User: How does a nanobody grip a mostly helical surface where greasy side chains sit among small polar groups and charges? The target is an anti-sigma factor antagonist from Pseudonocardia.

Target sequence: MSTPPDLLRIESSIEGRSPCITLHGELDHRTAPVLEEHVRRALDTAHPHLVFDVRLLVFCDSAGLSVLIGAYRRATRHGGTVVLRGLHPSLQRVLRLTGVEALFTIHPTRESDEVLDALGGHGEPA

Starting nanobody: QVQLQESGGGLVQAGGSLRLSCAASGSNFSELFVGWYRQAPGKQREFVAISYRDFPYEAGSVKGRFTISRDNAKNTVYLQMNSLEPEDTAVYYCNVLSGSTFYWGQGTQVTVSA

The two are predicted to dock like this:
Amino acid sequence: MSTPPDLLRIESSIEGRSPCITLHGELDHRTAPVLEEHVRRALDTAHPHLVFDVRLLVFCDSAGLSVLIGAYRRATRHGGTVVLRGLHPSLQRVLRLTGVEALFTIHPTRESDEVLDALGGHGEPA
Amino acid sequence: QVQLQESGGGLVQAGGSLRLSCAASGSNFSELFVGWYRQAPGKQREFVAISYRDFPYEAGSVKGRFTISRDNAKNTVYLQMNSLEPEDTAVYYCNVLSGSTFYWGQGTQVTVSA
């Protein structure tokens, strides 16, 4: 076991044809190697378009950014893309300050907010 | 701790060229994200280019005119600026991301006259 479970939980799934990697916790020098292996396996498929769900990623440093850039380089070598979904403020700050935000397709957390709004505002069918 | 020193700024006529240098002290330079940013009077600081290992990336607004490069043996990143225009006038800052911390240089002035 190379990483304590409470530092970073990584879940891999398929959304349509695209591999999706969901990150919960902290992405740094201790956890980056585990994520790198997940990325390699995800992009060994015939479909080079990768989604990272980062809604629950609460910390990312330069080691984490290195893995994300590596994913971009690997995906685009085969004509694919990398989507970051649910961008946490700490990751957004790193992407903006390093200028590499343009490498990724960025989706905000609007889906979560829209669901909460829909649920919270409707108690009056009568 | 990383210490940064920018150099190479100055006054140049439109169409001219300058080469900025950013020398970084500290360990493991080859593993640092090193970038260039600029700030014109009254404007927000904006991204110009970044270098990480063998990965260079220049902002769309300067692509084709500016080129970032790196010399790990000298712990130095360069910004070659060609075809300079008056709107390129700004203070240019070197920046390093190490871990979760951004380190900024003190800046070097570039002035492009018409």

Model: It has to cover nonpolar patches without stranding polar groups away from water. The structures here are computed, as is every verdict on whether binding grows, shrinks or holds; nothing is measured. Numbering runs sequentially along each chain, not by an antibody scheme. Each variant is compared with the parent, the best design so far.

User: The binder's Phe102, in CDR3, rests on target Leu97 and Thr98. How would Phe102 to Trp change the interaction?

Model: It is predicted to weaken it greatly. No reliable complex emerges, perhaps because the double ring is too bulky here.

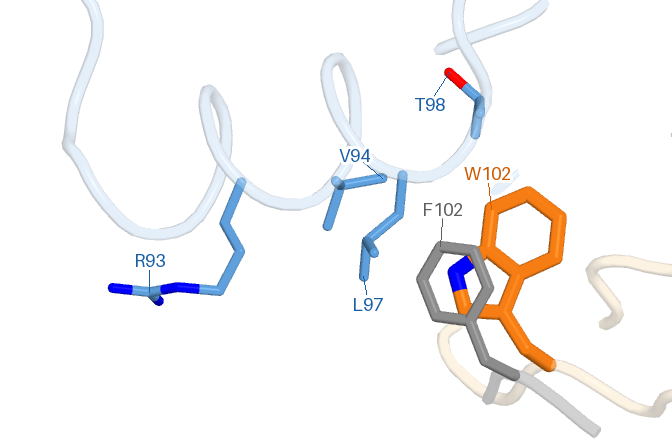
Phe102 to Trp beside target Val94, Leu97 and Thr98, with the old side chain gray, the new one orange and target residues blue. Each close-up shows one of several predicted models, with close polar atoms joined by dashes; the discussion ignores those that don't recur across predictions.

User: The binder's own Leu97, in CDR3, touches target Ser62 and Thr98. Is Leu97 to Gly deleterious?

Model: Yes, severely, by prediction. The docking becomes uncertain. Glycine probably leaves a gap and loosens the loop.

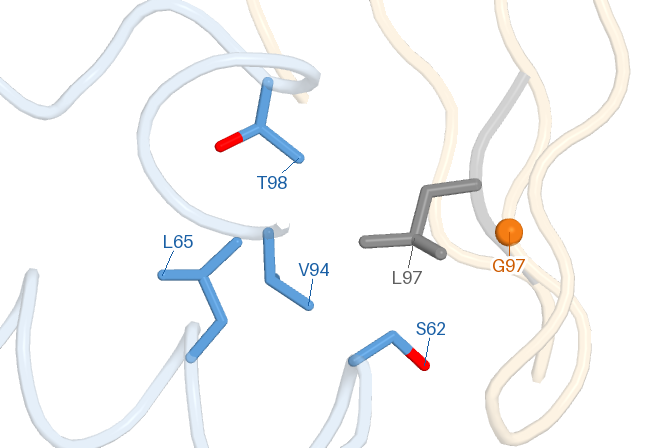
Leu97 to Gly near target Ser62, Leu65, Val94 and Thr98.

User: Binder Ser98, in CDR3, only grazes target Ser62. What happens to affinity with Ser98 to Thr?

Model: Predicted affinity falls, and the binding geometry is left in doubt. So faint a contact doesn't explain the loss.

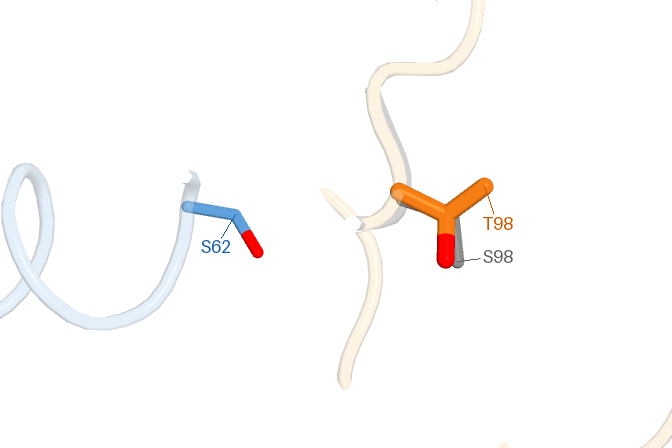
Ser98 to Thr near target Ser62.

User: Next door, binder Gly99 hydrogen-bonds to target Ser62 through its backbone. Does Ser98 to Thr plus Gly99 to Val gain affinity?

Model: No, modelled affinity drops sharply, with no dependable pose. This is worse than the threonine alone, so branched valine may strain or crowd the loop.

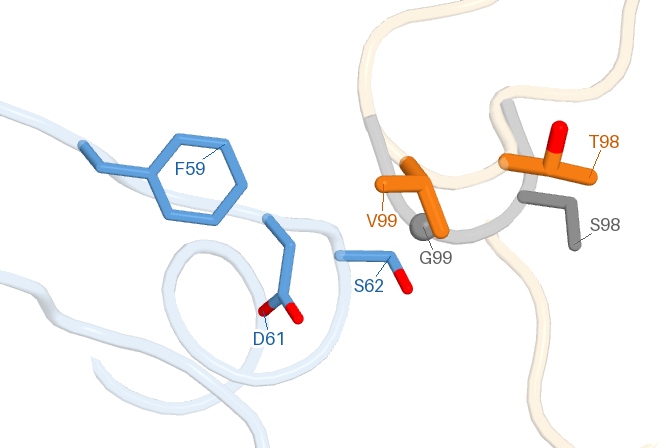
Gly99 to Val and Ser98 to Thr near target Phe59, Asp61 and Ser62.

User: Binder Phe55, in CDR2, lies against target Ile69, Arg73 and Leu103. Would the Phe55 to Asn variant outcompete the parent?

Model: No, it is expected to lose badly. Its placement is unresolved; a small polar amide likely cannot cover that greasy patch.

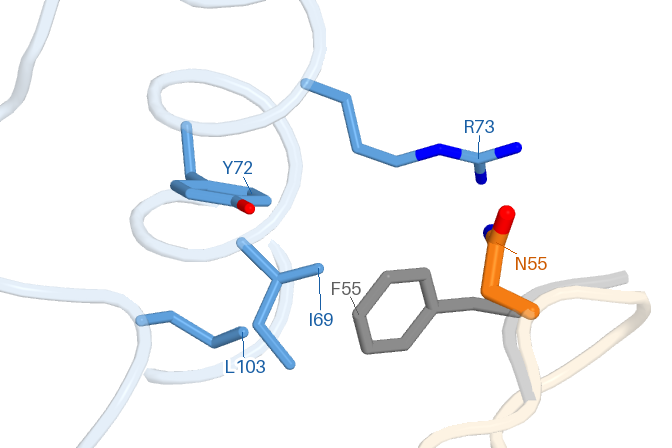
Phe55 to Asn, laid onto the parent's pose, near target Ile69, Tyr72, Arg73 and Leu103.

User: Binder Tyr52, in CDR2, touches and hydrogen-bonds to target Ser66. How would Tyr52 to Pro, with Gly99 to Asn at the Ser62 contact, change the interaction?

Model: They would weaken it greatly in the prediction, leaving no trustworthy pose. Proline has no hydroxyl to offer target Ser66, but either change could be responsible.

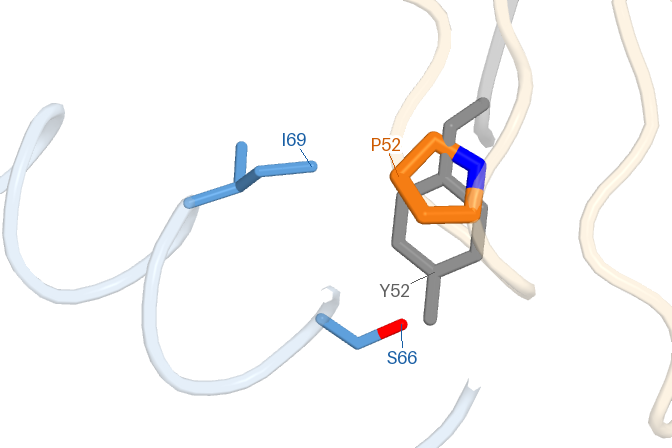
Tyr52 to Pro near target Ser66 and Ile69.

User: Binder Pro56, in CDR2, makes no lasting contact with the target. Is Pro56 to Thr deleterious?

Model: No, it is predicted to be advantageous, and this variant becomes the parent. Threonine makes no lasting contact either, so any explanation is indirect: removing proline's constraint may let CDR2 settle better. In this parent, binder Phe55 also reaches target Tyr72, and binder Phe102 reaches target Val94.

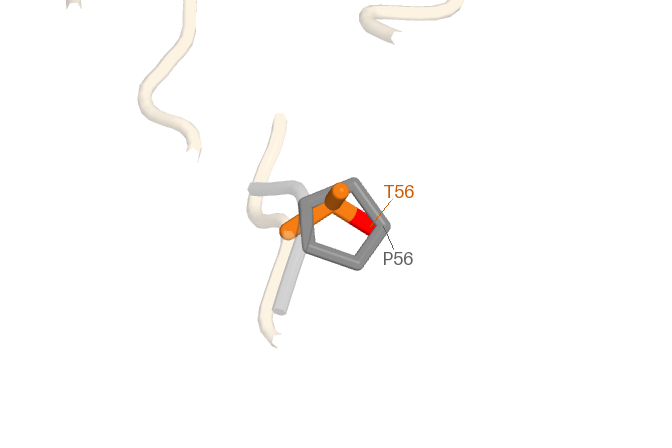
Pro56 to Thr, with no target residue close enough to draw.

User: Binder Gly99 holds target Ser62, and Phe102 covers target Val94, Leu97 and Thr98. What happens with Gly99 to Arg plus Phe102 to Met?

Model: Computed affinity falls. Arginine keeps the backbone bonds and adds a hydrogen bond to target His29 and a salt bridge to Asp61, but sits near the target's like-charged Arg30. Methionine misses target Val94, and binder Phe55 loses target Tyr72. Repulsion or lost packing may outweigh the new bonds.

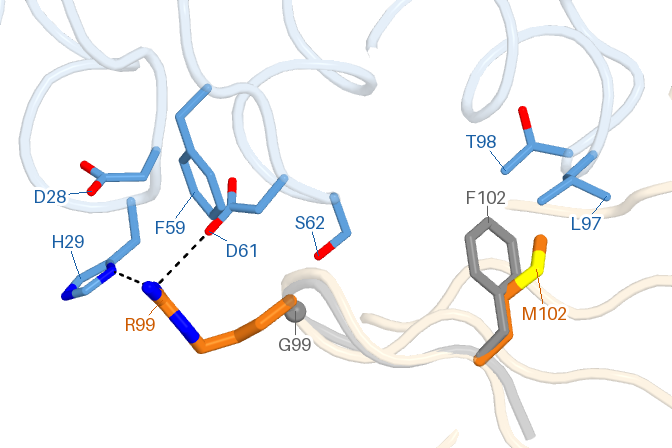
Gly99 to Arg and Phe102 to Met near target His29, Asp61, Ser62, Leu97 and Thr98.

User: Binder Ser100, in CDR3, touches target Phe59, while Tyr52 bonds to target Ser66. Does Tyr52 to Pro with Ser100 to Ile gain affinity?

Model: No, it reduces predicted affinity. Isoleucine touches target Phe59 and Asp61, while proline trades the Ser66 bond for contact with target Ile69. Binder Ile50, Phe55 and Tyr57 lose target Thr98, Leu103 and Ala102 respectively. That suggests a displaced CDR2, though neither change is isolated.

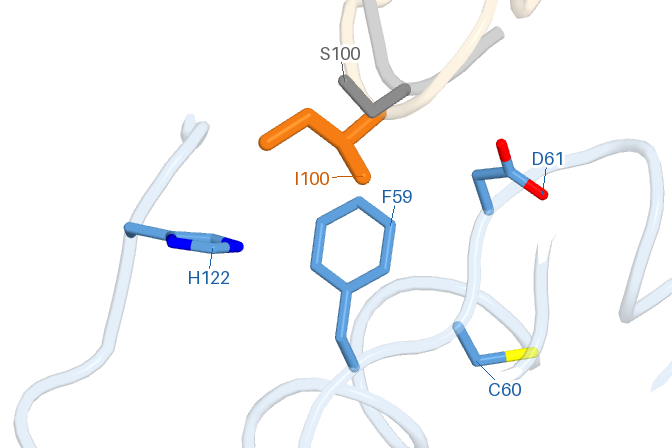
Ser100 to Ile near target Phe59, Cys60 and Asp61.

User: Binder Phe33, in CDR1, spans target Ser62, Leu65 and Ile69. Would Phe33 to Thr outcompete the parent?

Model: No, it is expected to trail far behind, with no convincing complex. Threonine is probably too short to lie across those helical turns.

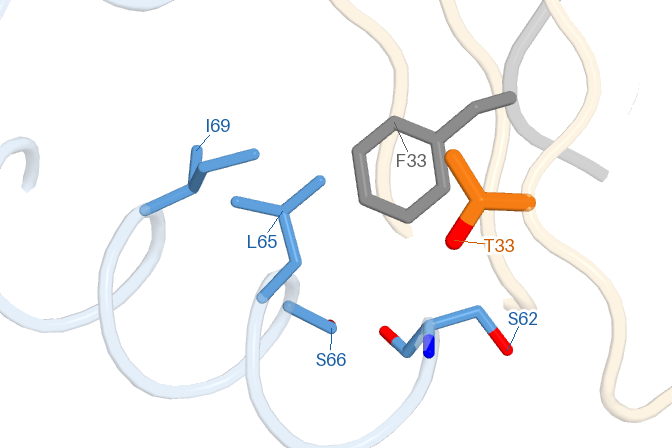
Phe33 to Thr near target Ser62, Leu65, Ser66 and Ile69.

User: How would Tyr52 to Asn plus Gly99 to Ile, at the binder's bonds to target Ser66 and Ser62, change the interaction?

Model: They are modelled to weaken it drastically, and the pose is unclear. Asparagine may fall short of target Ser66, or isoleucine may crowd the loop; the pairing hides which.

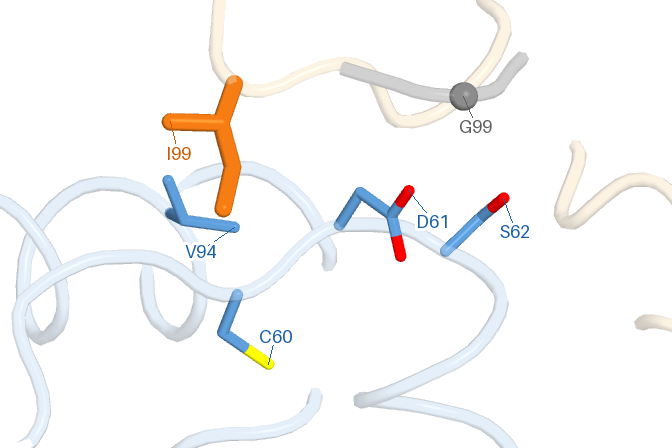
Gly99 to Ile, laid onto the parent's pose, near target Cys60, Asp61, Ser62 and Val94.

User: Is Phe102 to Leu, against target Val94, Leu97 and Thr98, deleterious?

Model: Yes, by prediction. Leucine keeps only target Leu97. Binder Asn95 gains a hydrogen bond to that residue's backbone, but binder Ile50 loses target Thr98. The smaller side chain seems to underfill the site.

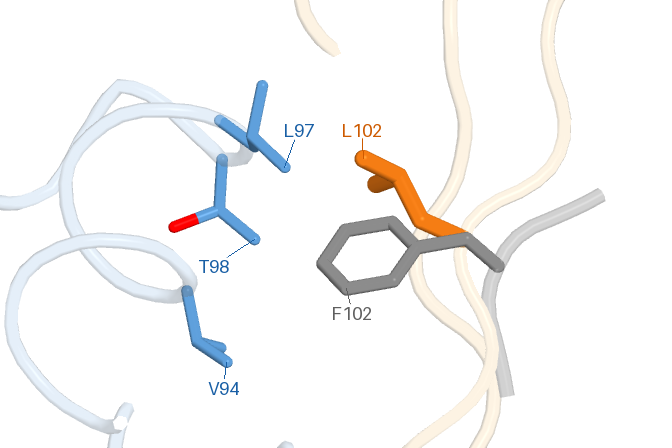
Phe102 to Leu near target Val94, Leu97 and Thr98.

User: Binder Phe33 covers target Ser62, Leu65 and Ile69, and Ser100 meets target Phe59. What happens with Phe33 to Val plus Ser100 to Glu?

Model: Predicted affinity plunges, and no clear pose remains. Valine may be too short, as threonine seems to be, or glutamate may be repelled by target Asp61.

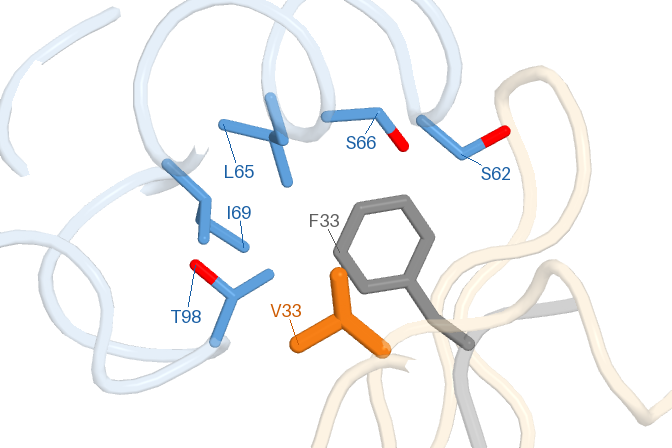
Phe33 to Val near target Ser62, Leu65, Ser66 and Ile69.

User: Binder Phe55 contacts target Ile69, Tyr72, Arg73 and Leu103, while Ser98 brushes target Ser62. Does Phe55 to Met with Ser98 to Asp gain affinity?

Model: No, computed affinity is far lower and the docking unreliable. Losing the flat ring or adding a charge could each be the cause.

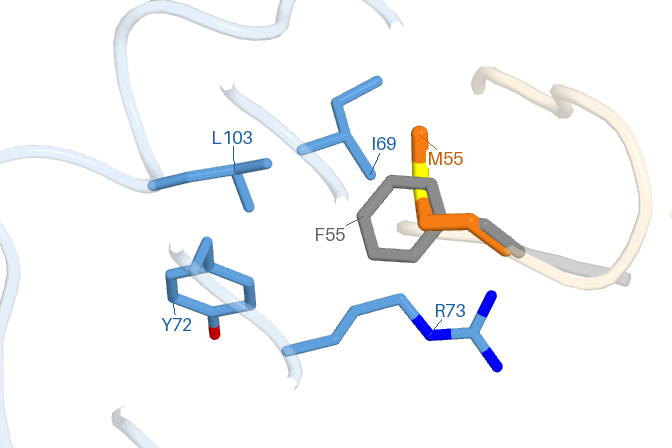
Phe55 to Met, laid onto the parent's pose, near target Ile69, Tyr72, Arg73 and Leu103.

User: Binder Asp54, in CDR2, forms a salt bridge with target Arg73. Would Asp54 to Asn outcompete the parent?

Model: No, it is expected to lose heavily, without a settled pose. Asparagine has nearly the same shape but is neutral, which points to the charge as what matters.

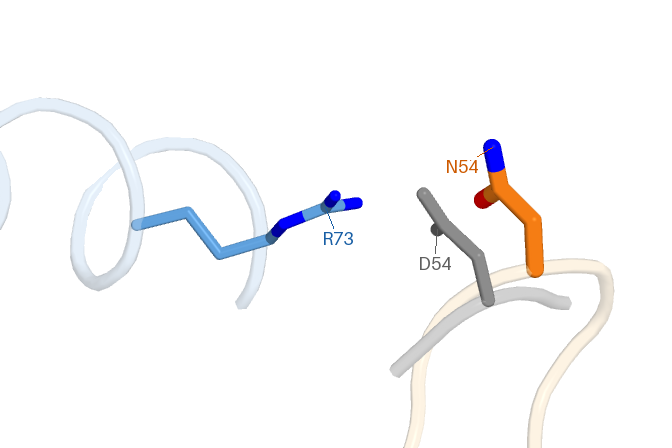
Asp54 to Asn near target Arg73.

User: How would Phe102 to Met alone, facing target Val94, Leu97 and Thr98, change the interaction?

Model: It would weaken predicted binding. Methionine keeps target Leu97 and Thr98 but not Val94, and a flexible chain likely fits less snugly than a ring. This change could therefore explain the earlier loss alongside Gly99 to Arg.

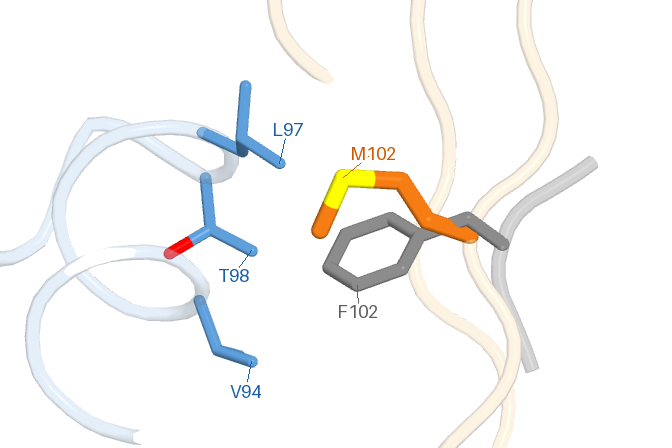
Phe102 to Met near target Val94, Leu97 and Thr98.

User: Is Phe102 to Glu, on that same patch, deleterious?

Model: Yes, strongly, in the prediction, and no credible complex forms. Burying a carboxylate against target Val94 and Leu97 would probably cost too much hydration.

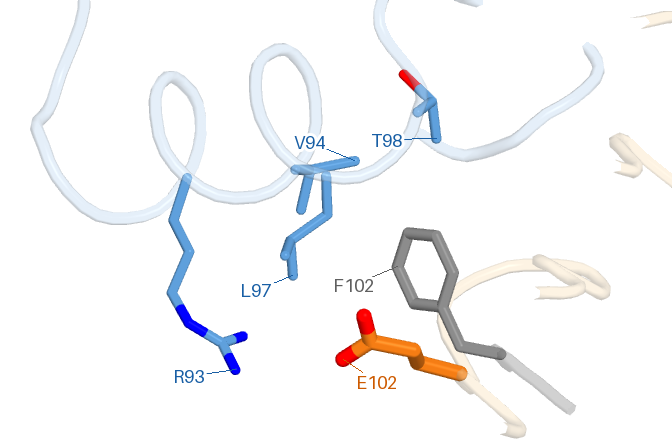
Phe102 to Glu near target Arg93, Val94, Leu97 and Thr98.

User: Binder Phe33 and Phe102 lie on the target's Leu65 and Leu97 patches respectively. What happens with Phe33 to Tyr plus Phe102 to Tyr?

Model: Modelled affinity falls steeply and the arrangement is uncertain. Only hydroxyls are added, so at least one site apparently lacks room or a partner for one.

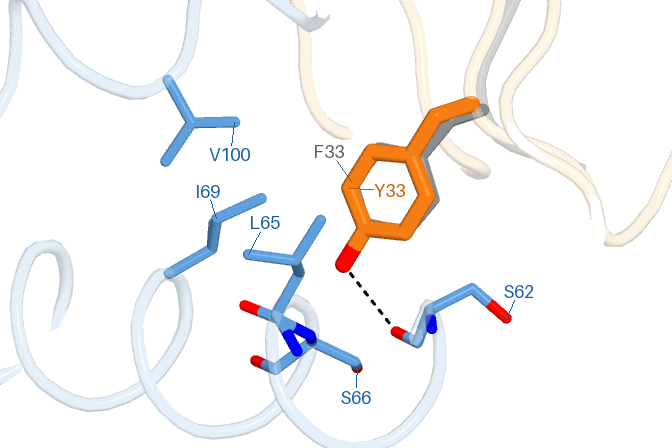
Phe33 to Tyr near target Ser62, Leu65, Ser66, Ile69 and Val100.

User: Binder Tyr57, in CDR2, touches target Ala102 and Leu103, and binder Leu97 touches target Ser62 and Thr98. Does Tyr57 to Phe with Leu97 to Phe gain affinity?

Model: Yes, predicted affinity improves greatly, making this the parent. Phe57 keeps only target Leu103, while Phe97 reaches target Asp61, Ser62, Leu65, Val94 and Thr98. The larger ring plausibly fills space between the helices, but neither change appears alone, so the credit can't be divided.

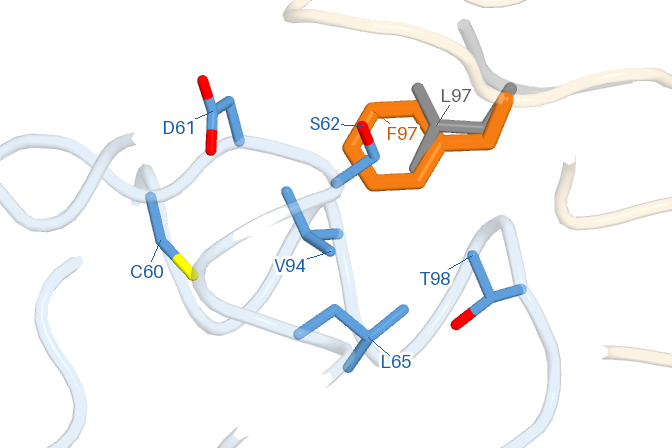
Leu97 to Phe near target Asp61, Ser62, Leu65, Val94 and Thr98.

User: Which design is best overall?

Model: That one, carrying Pro56 to Thr, Tyr57 to Phe and Leu97 to Phe. It has a confidently modelled interface and is predicted to bind far better than the starting nanobody.

Final sequence: QVQLQESGGGLVQAGGSLRLSCAASGSNFSELFVGWYRQAPGKQREFVAISYRDFTFEAGSVKGRFTISRDNAKNTVYLQMNSLEPEDTAVYYCNVFSGSTFYWGQGTQVTVSA

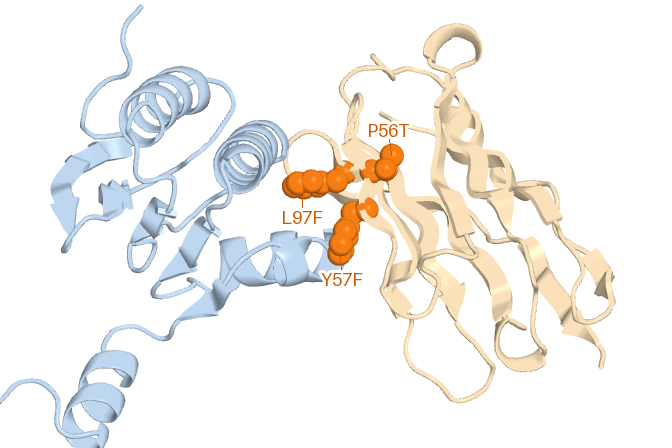
The final complex, with the target pale blue, the binder pale orange and the side chains that differ from the start as orange spheres.

User: What does this target want from a binder?

Model: The predictions favor phenylalanine rings on its nonpolar helical faces: binder Phe33 on target Leu65 and Ile69, Phe55 on target Ile69, Arg73 and Leu103, and Phe102 on target Leu97 and Thr98. They also favor Phe57 and Phe97 as a pair, and threonine over proline at binder position 56.

Among polar contacts, they favor a negative charge at binder position 54 for target Arg73. The best design also keeps Tyr52 bonded to target Ser66, the binder's Gly99 backbone bonded to target Ser62, and serines at 98 and 100, though of these only Ser98 is changed alone. Binder framework residues Tyr37 and Phe47, with Ile50 in CDR2, hold the target's Leu97 to Gly99 stretch and go untested.

The predictions argue against small polar residues at binder positions 33 and 55, glycine at 97, branching at 98 or 99, neutralizing Asp54, and a larger, smaller or charged replacement for Phe102.